The target is ATP synthase subunit delta from a Marinimicrobia bacterium; the sequence used may be one domain of it: MQSNYKYAKTLFDLSKQTNSVNKIKNELKAVAYLYNKVSAFRLVLITKRINAENKSNIICNALNKFEPLIVEFVLILIKNNQTNNLLDIIMRFNNMCSADSNMNKISVTTASKLNDSQLDNIANIIYSKIGFKPEIDQFTDSELIGGIKLRIGNKIFDNSVSYQINQLKKTLHNM
The binder is a nanobody, with residues numbered sequentially along the chain rather than by an antibody scheme, and it started as: DVQLQASGGGSVQAGGSLRLSCVASQNVTRFASLGWYRQVPGSQRERVALILGDIISYAGSVEGRFTISRDNAKNSIYLQMNNLKPEDSAVYYCRALGRTIYWGQGTQVTVSS

Predicted starting complex, target first:
Amino acid sequence: MQSNYKYAKTLFDLSKQTNSVNKIKNELKAVAYLYNKVSAFRLVLITKRINAENKSNIICNALNKFEPLIVEFVLILIKNNQTNNLLDIIMRFNNMCSADSNMNKISVTTASKLNDSQLDNIANIIYSKIGFKPEIDQFTDSELIGGIKLRIGNKIFDNSVSYQINQLKKTLHNM
Amino acid sequence: DVQLQASGGGSVQAGGSLRLSCVASQNVTRFASLGWYRQVPGSQRERVALILGDIISYAGSVEGRFTISRDNAKNSIYLQMNNLKPEDSAVYYCRALGRTIYWGQGTQVTVSS
């Protein structure tokens, strides 16, 4: 198993356990910025001229306003000589966040209640587009004549996705 | 409302061993990290050993001599300290990171030369 995956998975699982995924995600963006754009920060992490204890003291001071979980995680990377992998670990963490939060739940609003077969067809069409099996919440709106409104995360698709509308219309007509 | 009770400190000659215990009032699997810190008067607390998920990390000064472990059934963490040196003398604290940081009461370790 890749060590970068293990570090990212550990951090992700702990972030979920502590209900801090969004805060950790945002703070990791700041850490990645520091690594890429602040040469002093990157140098402290990768230099062989500073021992791990002194690196740890410098990093604790530099990240003193960050979540303790982030500070502890970076200190472990320092001790294990994994700081050159920091950006890859953050990328893997972000991928785990995206798979978990954005694709698990889809709201479908229609004029009348759909049966289980119709819902399965909608789920399959959405799955073919986004690559993950959705959890669908169904809602009805009697003002919606023959149309479908999809909500995925913070985005709403209403007449803006002609392919998906055509596939859903075919599904409804085959009832 | 988490309480941590540390015990097992004492006095020992250099080269000796001690085992510290810390019992949590709640299931230790609920914490993101569990660890041992130590403090010498006039200094900041320093990390000695840490369990973060499945990852274990030690301070360089204790690696190879100290072993941290967890017993989920007893809601406890331990620090086995072997080949003790006078510079290991300090107050040792257990620490848990959950929703906030929880500290145990310190236990004194004194190593005579």
């Amino acid at each position: 198993m890749q060590s970068n995956y293990k570090y990212a998975k550990t951090l992700f699982d702990l972030s979920k356990q502590t209900n801090s995924v969004n805060k950790i995600k945002n703070e990791l963006k700041a850490v990645a910025y520091l690594y890429n754009k602040v040469s002093a920060f990157r140098l402290v992490l990768i230099t062989k001229r500073i021992n791990a204890e002194n690196k740890s003291n410098i990093i604790c001071n530099a990240l003193n306003k960050f979540e303790p979980l982030i500070v502890e995680f970076v200190l472990i990377l320092i001790k294990n000589n994994q700081t050159n992998n920091l950006l890859d670990i953050i990328m893997r963490f972000n991928n785990m966040c995206s798979a978990d939060s954005n694709m698990n739940k889809i709201s479908v609003t229609t004029a009348s209640k759909l049966n289980d077969s119709q819902l399965d067809n909608i789920a399959n069409i959405i799955y073919s587009k986004i690559g993950f099996k959705p959890e669908i919440d169904q809602f009805t709106d009697s003002e919606l004549i023959g149309g479908i409104k999809l909500r995925i995360g913070n985005k709403i698709f209403d007449n803006s996705v002609s392919y998906q509308i055509n596939q859903l219309k075919k599904t409804l007509h085959n009832m | 409302d988490v309480q941590l009770q540390a015990s097992g400190g004492g006095s020992v000659q250099a080269g000796g061993s001690l085992r510290l215990s810390c019992v949590a009032s709640q299931n230790v699997t609920r914490f993101a990290s569990l660890g041992w810190y130590r403090q010498v008067p006039g200094s900041q607390r320093e990390r000695v050993a840490l369990i973060l998920g499945d990852i274990i990390s030690y301070a360089g000064s204790v690696e190879g001599r100290f072993t941290i472990s967890r017993d989920n059934a007893k809601n406890s963490i331990y620090l086995q300290m072997n080949n003790l040196k006078p510079e290991d003398s300090a107050v040792y604290y257990c620490r848990a990171l959950g929703r906030t940081i929880y500290w145990g009461q310190g236990t004194q370790v004194t190593v005579s030369s």
Everything said here about structure and binding comes from computed predictions, not from measurements.

The first mutant carried Ile55→Val, in CDR2. The change was predicted to be deleterious, so the starting sequence remained the working design. Ile55 had been packed against the target's Tyr7, Thr10 and Ile76, a mostly greasy patch. With valine the model gave no binding pose it was sure of, so the new contacts can't be read. Valine is one carbon shorter, and a likely reason for the loss is that it filled this patch less well.

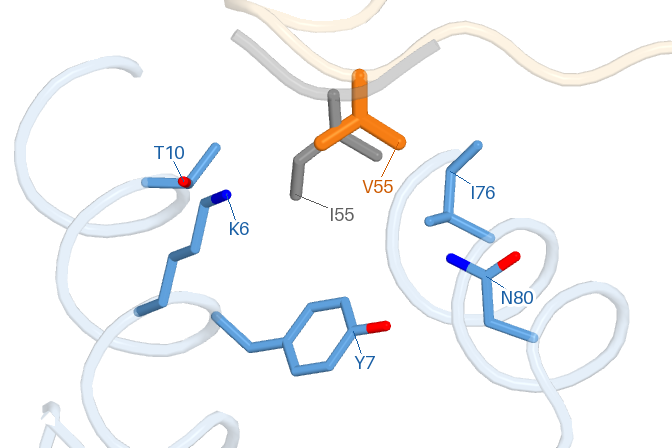
Close-up of Ile55→Val, with the old side chain in gray, the new one in orange and the target's Lys6, Tyr7, Thr10, Ile76 and Asn80 in blue. In every panel, a dashed line is a polar contact in that particular model; some don't hold up in repeat predictions, and the text doesn't count them.

Next came Leu50→Tyr/Gly53→Leu, two changes in CDR2. Together they were predicted to be strongly harmful, and neither was kept. Leu50 had rested on the target's Glu72 and Ile76, while Gly53 made only light contact with Thr10 and Leu14. The mutant's pose was too uncertain to show where the new side chains went. Both changes added bulk where the binder already lay close to the target, which may be why the fit suffered, but the pair doesn't reveal which one did the damage.

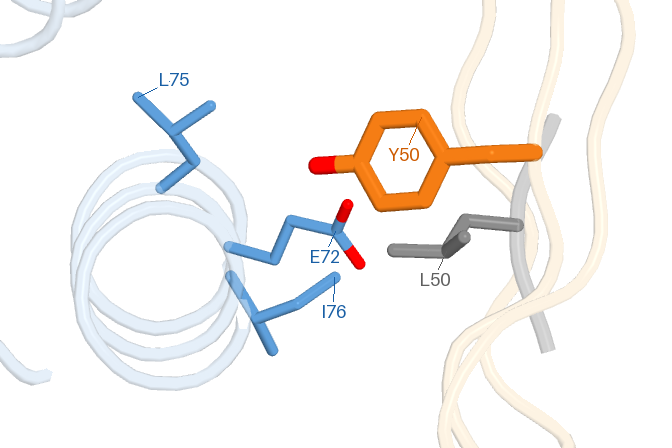
Close-up of Leu50→Tyr, with the target's Glu72, Leu75 and Ile76 drawn.

Thr100→Gln, in CDR3, was predicted to be neutral, and the working design stayed as it was. Thr100 had no lasting contact with the target, and neither did the glutamine that replaced it. Both side chains are polar and uncharged, so with nothing gained or lost at the interface, a flat result is what one would expect.

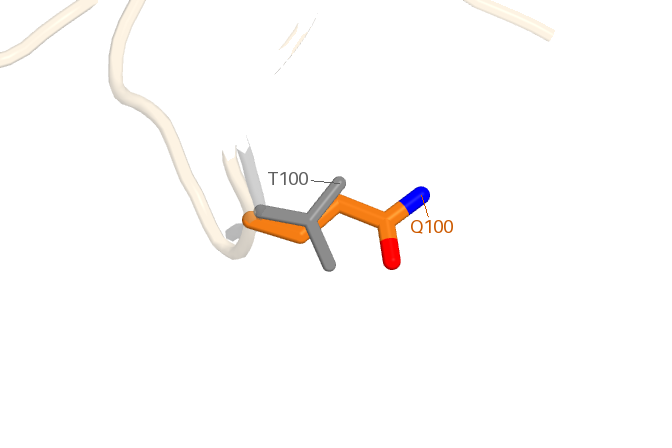
Close-up of Thr100→Gln, where no target residue is close enough to be drawn.

The mutant Ala32→Thr/Gly53→Arg paired a change in CDR1 with one in CDR2. It was predicted to be harmful and was set aside. Ala32 had packed on the target's Leu14, and Gly53 had lightly touched Thr10 and Leu14. No trustworthy pose came back for the mutant. One plausible cause is that arginine put a large charged side chain where there had been none, beside a greasy leucine. Threonine also made position 32 more polar, so the blame can't be divided between them.

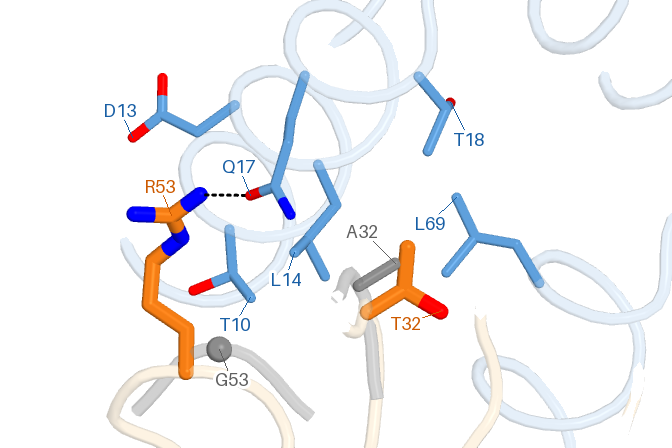
Close-up of Ala32→Thr/Gly53→Arg, with the target's Thr10, Asp13, Leu14, Gln17, Thr18 and Leu69 drawn.

Phe31→Glu, in CDR1, was predicted to be deleterious, and phenylalanine stayed in place. The backbone of Phe31 had hydrogen-bonded to the target's Gln17. Because that bond came from the backbone, a new side chain need not have removed it, but the model's uncertainty about the pose leaves its fate unknown. The likeliest culprit is the negative charge, which replaced a neutral, greasy ring.

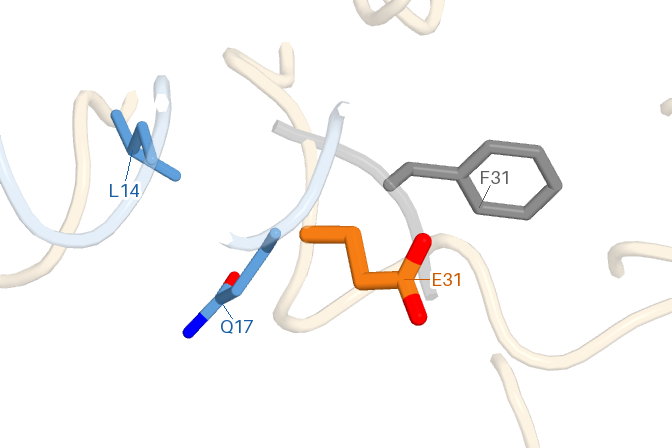
Close-up of Phe31→Glu, with the target's Leu14 and Gln17 drawn.

Ile101→Val, in CDR3, was predicted to be harmless but no improvement, so it wasn't carried forward. Ile101 sat against the target's Pro68, and valine did the same. Both are greasy and differ by a single carbon, and here the smaller one apparently covered the proline well enough.

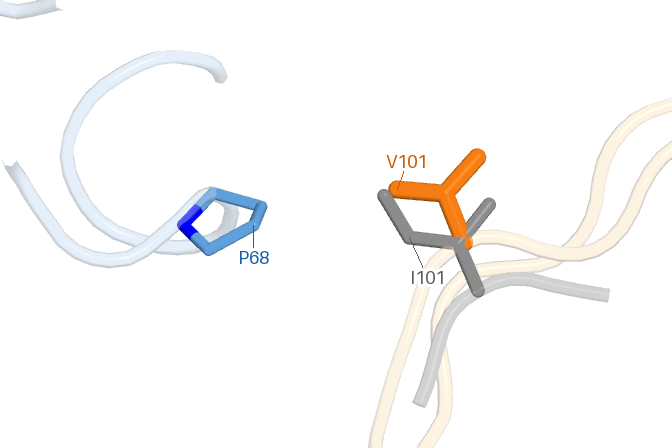
Close-up of Ile101→Val, with the target's Pro68 drawn.

Asp54→Met/Ile55→Leu changed two neighbors in CDR2. The pair was predicted to be beneficial, and both changes entered the working design. Asp54 had made no steady contact, whereas Met54 lightly touched the target's Lys6 and Thr10. Leu55 kept the contacts isoleucine had made with Tyr7, Thr10 and Ile76 and added Lys6. Elsewhere, the binder's Ser57 came up against the target's Lys79, while Glu63 lost its salt bridge to that same lysine. The gain probably reflects broader greasy contact around Lys6 and Thr10, which outweighed the lost salt bridge. The two changes were made together, so their shares are unknown.

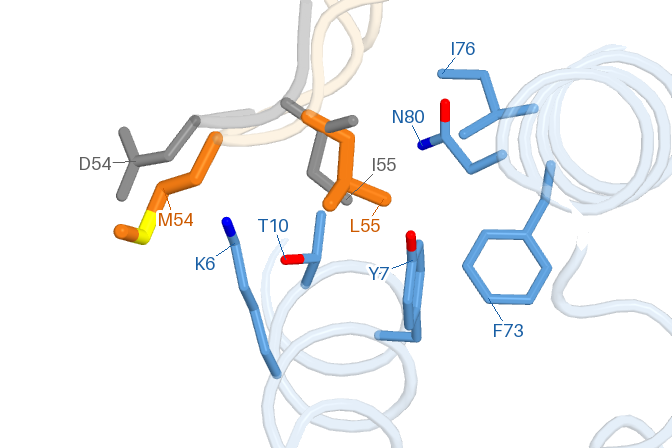
Close-up of Asp54→Met/Ile55→Leu, with the target's Lys6, Tyr7, Thr10, Phe73, Ile76 and Asn80 drawn.

Leu97→Arg, in CDR3, was predicted to be harmful, so leucine was retained. Leu97 had packed on the target's Pro68 and Leu69. Arginine still lay against Pro68 and formed a salt bridge with the target's Glu72, but the contact with Leu69 was gone, as was the one between the binder's Ser57 and Lys79. The new salt bridge looks attractive on paper. However, the binder's Arg95 already paired with Glu72 in the starting design, so a second positive charge may have added too little to repay the lost greasy contact.

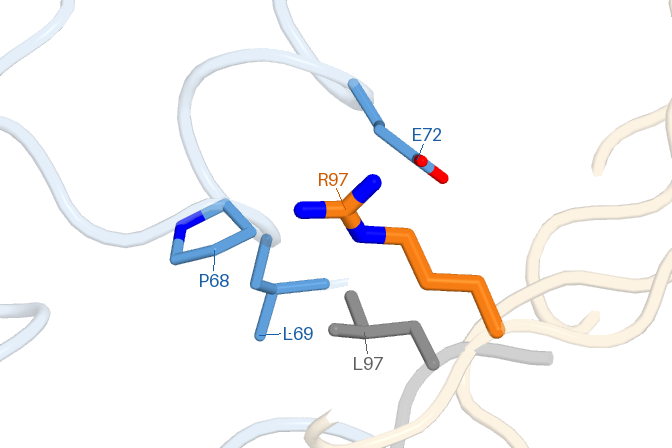
Close-up of Leu97→Arg, with the target's Pro68, Leu69 and Glu72 drawn.

Ser33→Asp/Gly53→Arg combined a CDR1 change with a CDR2 change. It was predicted to be strongly deleterious, and the working design was left alone. Ser33 had hydrogen-bonded to the target's Glu72, and Gly53 had only grazed Thr10 and Leu14. The model couldn't settle on a pose for the mutant. Aspartate would have set a negative charge near the negative Glu72, and the two probably repelled each other. Arginine at position 53 had also been part of an earlier harmful pair, so it may have contributed here too.

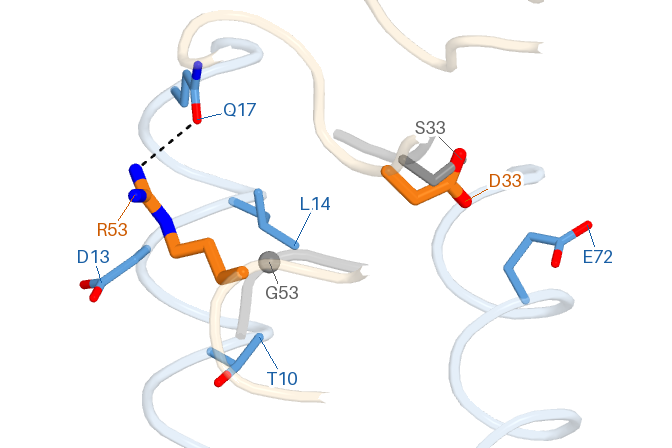
Close-up of Ser33→Asp/Gly53→Arg, with the target's Thr10, Asp13, Leu14, Gln17 and Glu72 drawn.

Phe31→Ile/Leu50→Ile, in CDR1 and CDR2, came out neutral in the predictions, and neither change was adopted. Ile31 made only light contact with the target's Gln17, in place of the backbone hydrogen bond from Phe31. Ile50 barely reached Glu72, where Leu50 had packed on both Glu72 and Ile76. Meanwhile the binder's Leu97 gained contact with Glu72, which may have offset some of the loss. Both replacements stayed greasy and uncharged, which could be why the mutant held up.

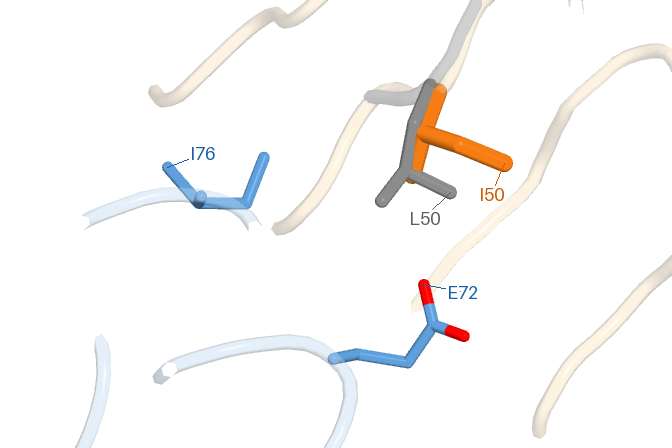
Close-up of Leu50→Ile, with the target's Glu72 and Ile76 drawn.

Ala32→Leu, in CDR1, was predicted to be beneficial and became part of the working design. Ala32 had made only slight contact with the target's Leu14, Gln17, Thr18 and Leu69. Leu32 packed firmly on Leu14, and the larger greasy side chain is the probable source of the gain. Other parts of the interface shifted as well. The binder's Arg47 formed a salt bridge with Glu72, Met54 packed on Thr10, and the backbone of Ile56 hydrogen-bonded to Asn80. In exchange, Ser57 lost its contact with Lys79, and Leu97 lost Leu69.

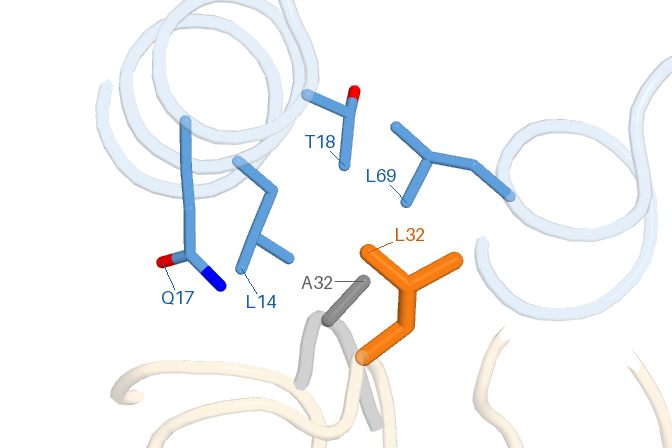
Close-up of Ala32→Leu, with the target's Leu14, Gln17, Thr18 and Leu69 drawn.

Ile56→Val, in CDR2, was predicted to be harmless and brought no gain, so isoleucine stayed. The backbone of residue 56 hydrogen-bonded to the target's Asn80 both before and after. Since the side chain doesn't make that bond, trimming it by one carbon would be expected to matter little.

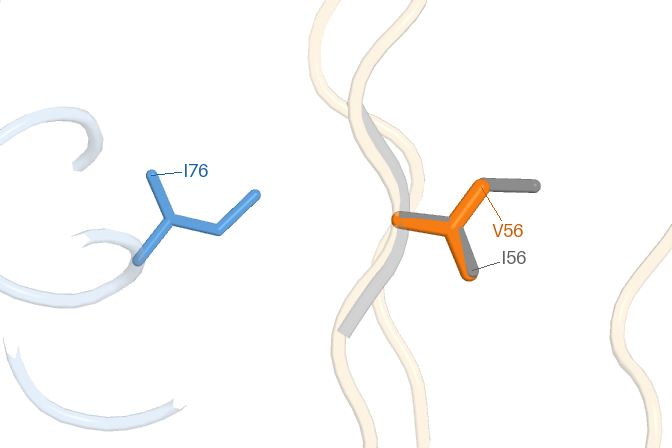
Close-up of Ile56→Val, with the target's Ile76 drawn.

Phe31→Tyr, in CDR1, was likewise predicted to be neutral, and phenylalanine was kept. Either residue touched the target's Gln17 only lightly. Tyrosine keeps the aromatic ring and adds a hydroxyl group, which evidently found no useful partner on the target.

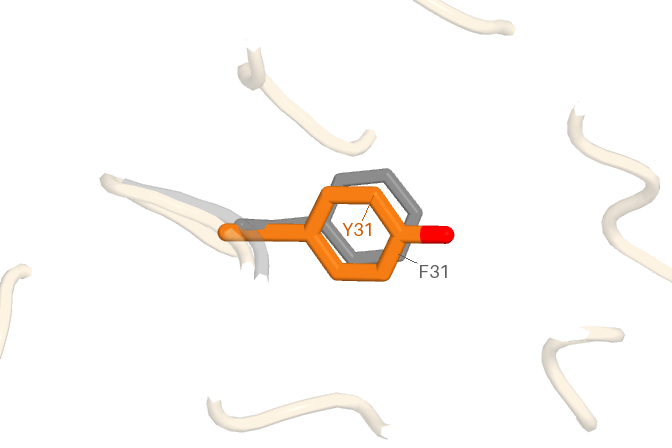
Close-up of Phe31→Tyr, where no target residue is close enough to be drawn.

Ser57→Gly, in CDR2, was predicted to be helpful, and it joined the working design. Ser57 had packed on the target's Ile76. Gly57, with no side chain to offer, made only light contact with Ile76, Lys79 and Asn80. The binder's Arg47 moved too, packing on Lys79 and giving up its salt bridge with Glu72. These contacts don't clearly account for the gain. Removing a small polar side chain may have let the surfaces settle together better, but that is a guess.

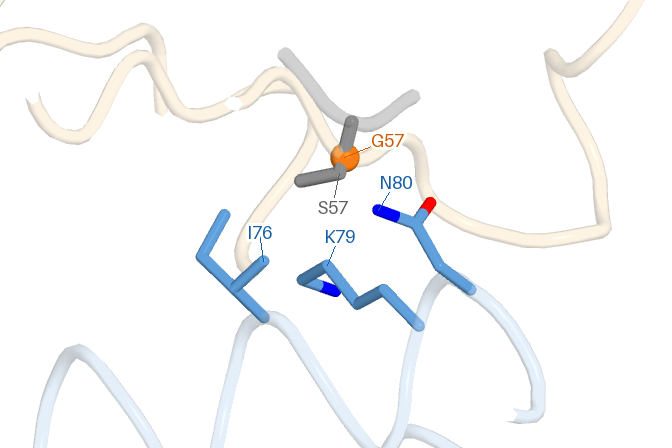
Close-up of Ser57→Gly, with the target's Ile76, Lys79 and Asn80 drawn.

Ile56→Val was then tried again, this time beside Gly57. It was once more predicted to be neutral, and the working design didn't change. The backbone hydrogen bond to the target's Asn80 was again present with either residue, so the new neighbor doesn't seem to have made position 56 any more sensitive to the size of its side chain.

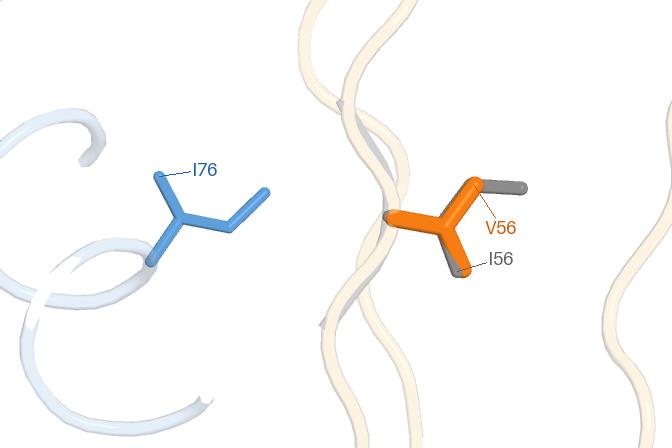
Close-up of Ile56→Val, with the target's Ile76 drawn.

Thr29→Ser, in CDR1, was predicted to be neutral as well, and threonine remained. The backbone of Thr29 had hydrogen-bonded to the target's Gln17, while Ser29 only brushed against it. The two side chains are alike in polarity, and the flat result suggests that this one hydrogen bond counted for little in the prediction.

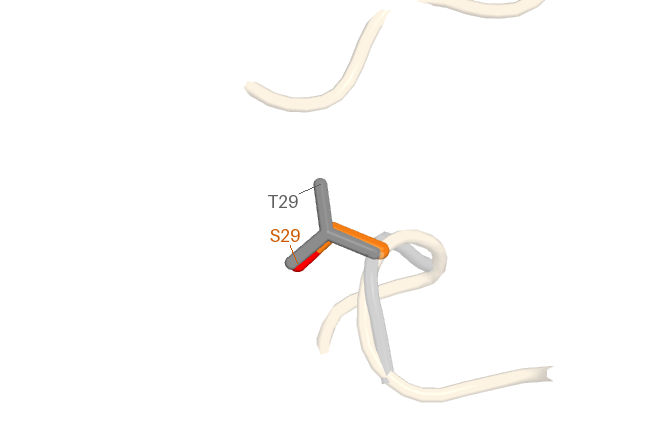
Close-up of Thr29→Ser, where no target residue is close enough to be drawn.

The best design overall was therefore the one carrying Ala32→Leu, Asp54→Met, Ile55→Leu and Ser57→Gly, predicted to be far better than the starting nanobody: DVQLQASGGGSVQAGGSLRLSCVASQNVTRFLSLGWYRQVPGSQRERVALILGMLIGYAGSVEGRFTISRDNAKNSIYLQMNNLKPEDSAVYYCRALGRTIYWGQGTQVTVSS

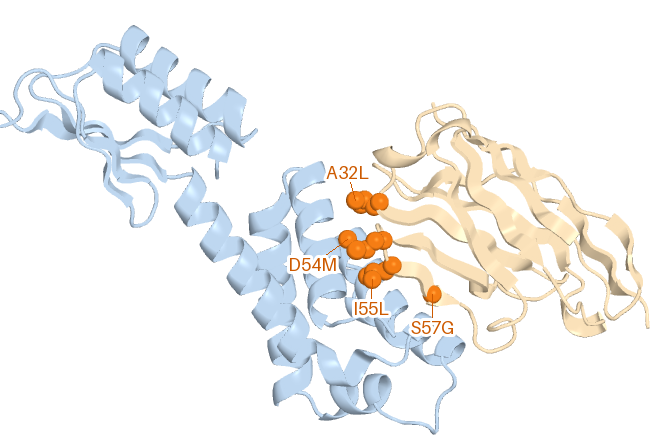
The whole final complex, with the target in pale blue, the binder in pale orange and the side chains that differ from the start shown as orange spheres.

The predictions favor a binder that lays a greasy surface on the target's helices and places a few charges precisely. In the final model, binder residues 32, 52 and 55 carry much of the greasy contact, around the target's Leu14, Tyr7, Phe73 and Ile76. Leucine suits position 32 better than alanine. At position 55, valine was predicted to be worse than isoleucine, while leucine did well alongside Met54, which lies against Lys6. Leu52 was never varied, so its importance is inferred from its contacts alone. Position 50 tolerated isoleucine, at least when paired with Phe31→Ile.

The target's Glu72 calls for a positive or hydrogen-bonding partner. Arg95 and Ser33 fill those roles in the final model, and Arg47 pairs with Glu53 nearby. An acid at position 33 is best avoided, although the evidence comes from a double change. More positive charge isn't automatically better: position 97 favors greasy leucine over arginine, even though the arginine reached Glu72.

Position 53 is probably best left as glycine, since every mutant that enlarged it was predicted to be harmful, though always with a second change present. Glycine is also favored at position 57, for reasons the contacts leave unclear. Position 31 accepts tyrosine, and isoleucine in a pair, but not glutamate. Small, conservative swaps at positions 29, 56 and 101, and the change to glutamine at position 100, made little predicted difference, so these positions offer freedom more than improvement.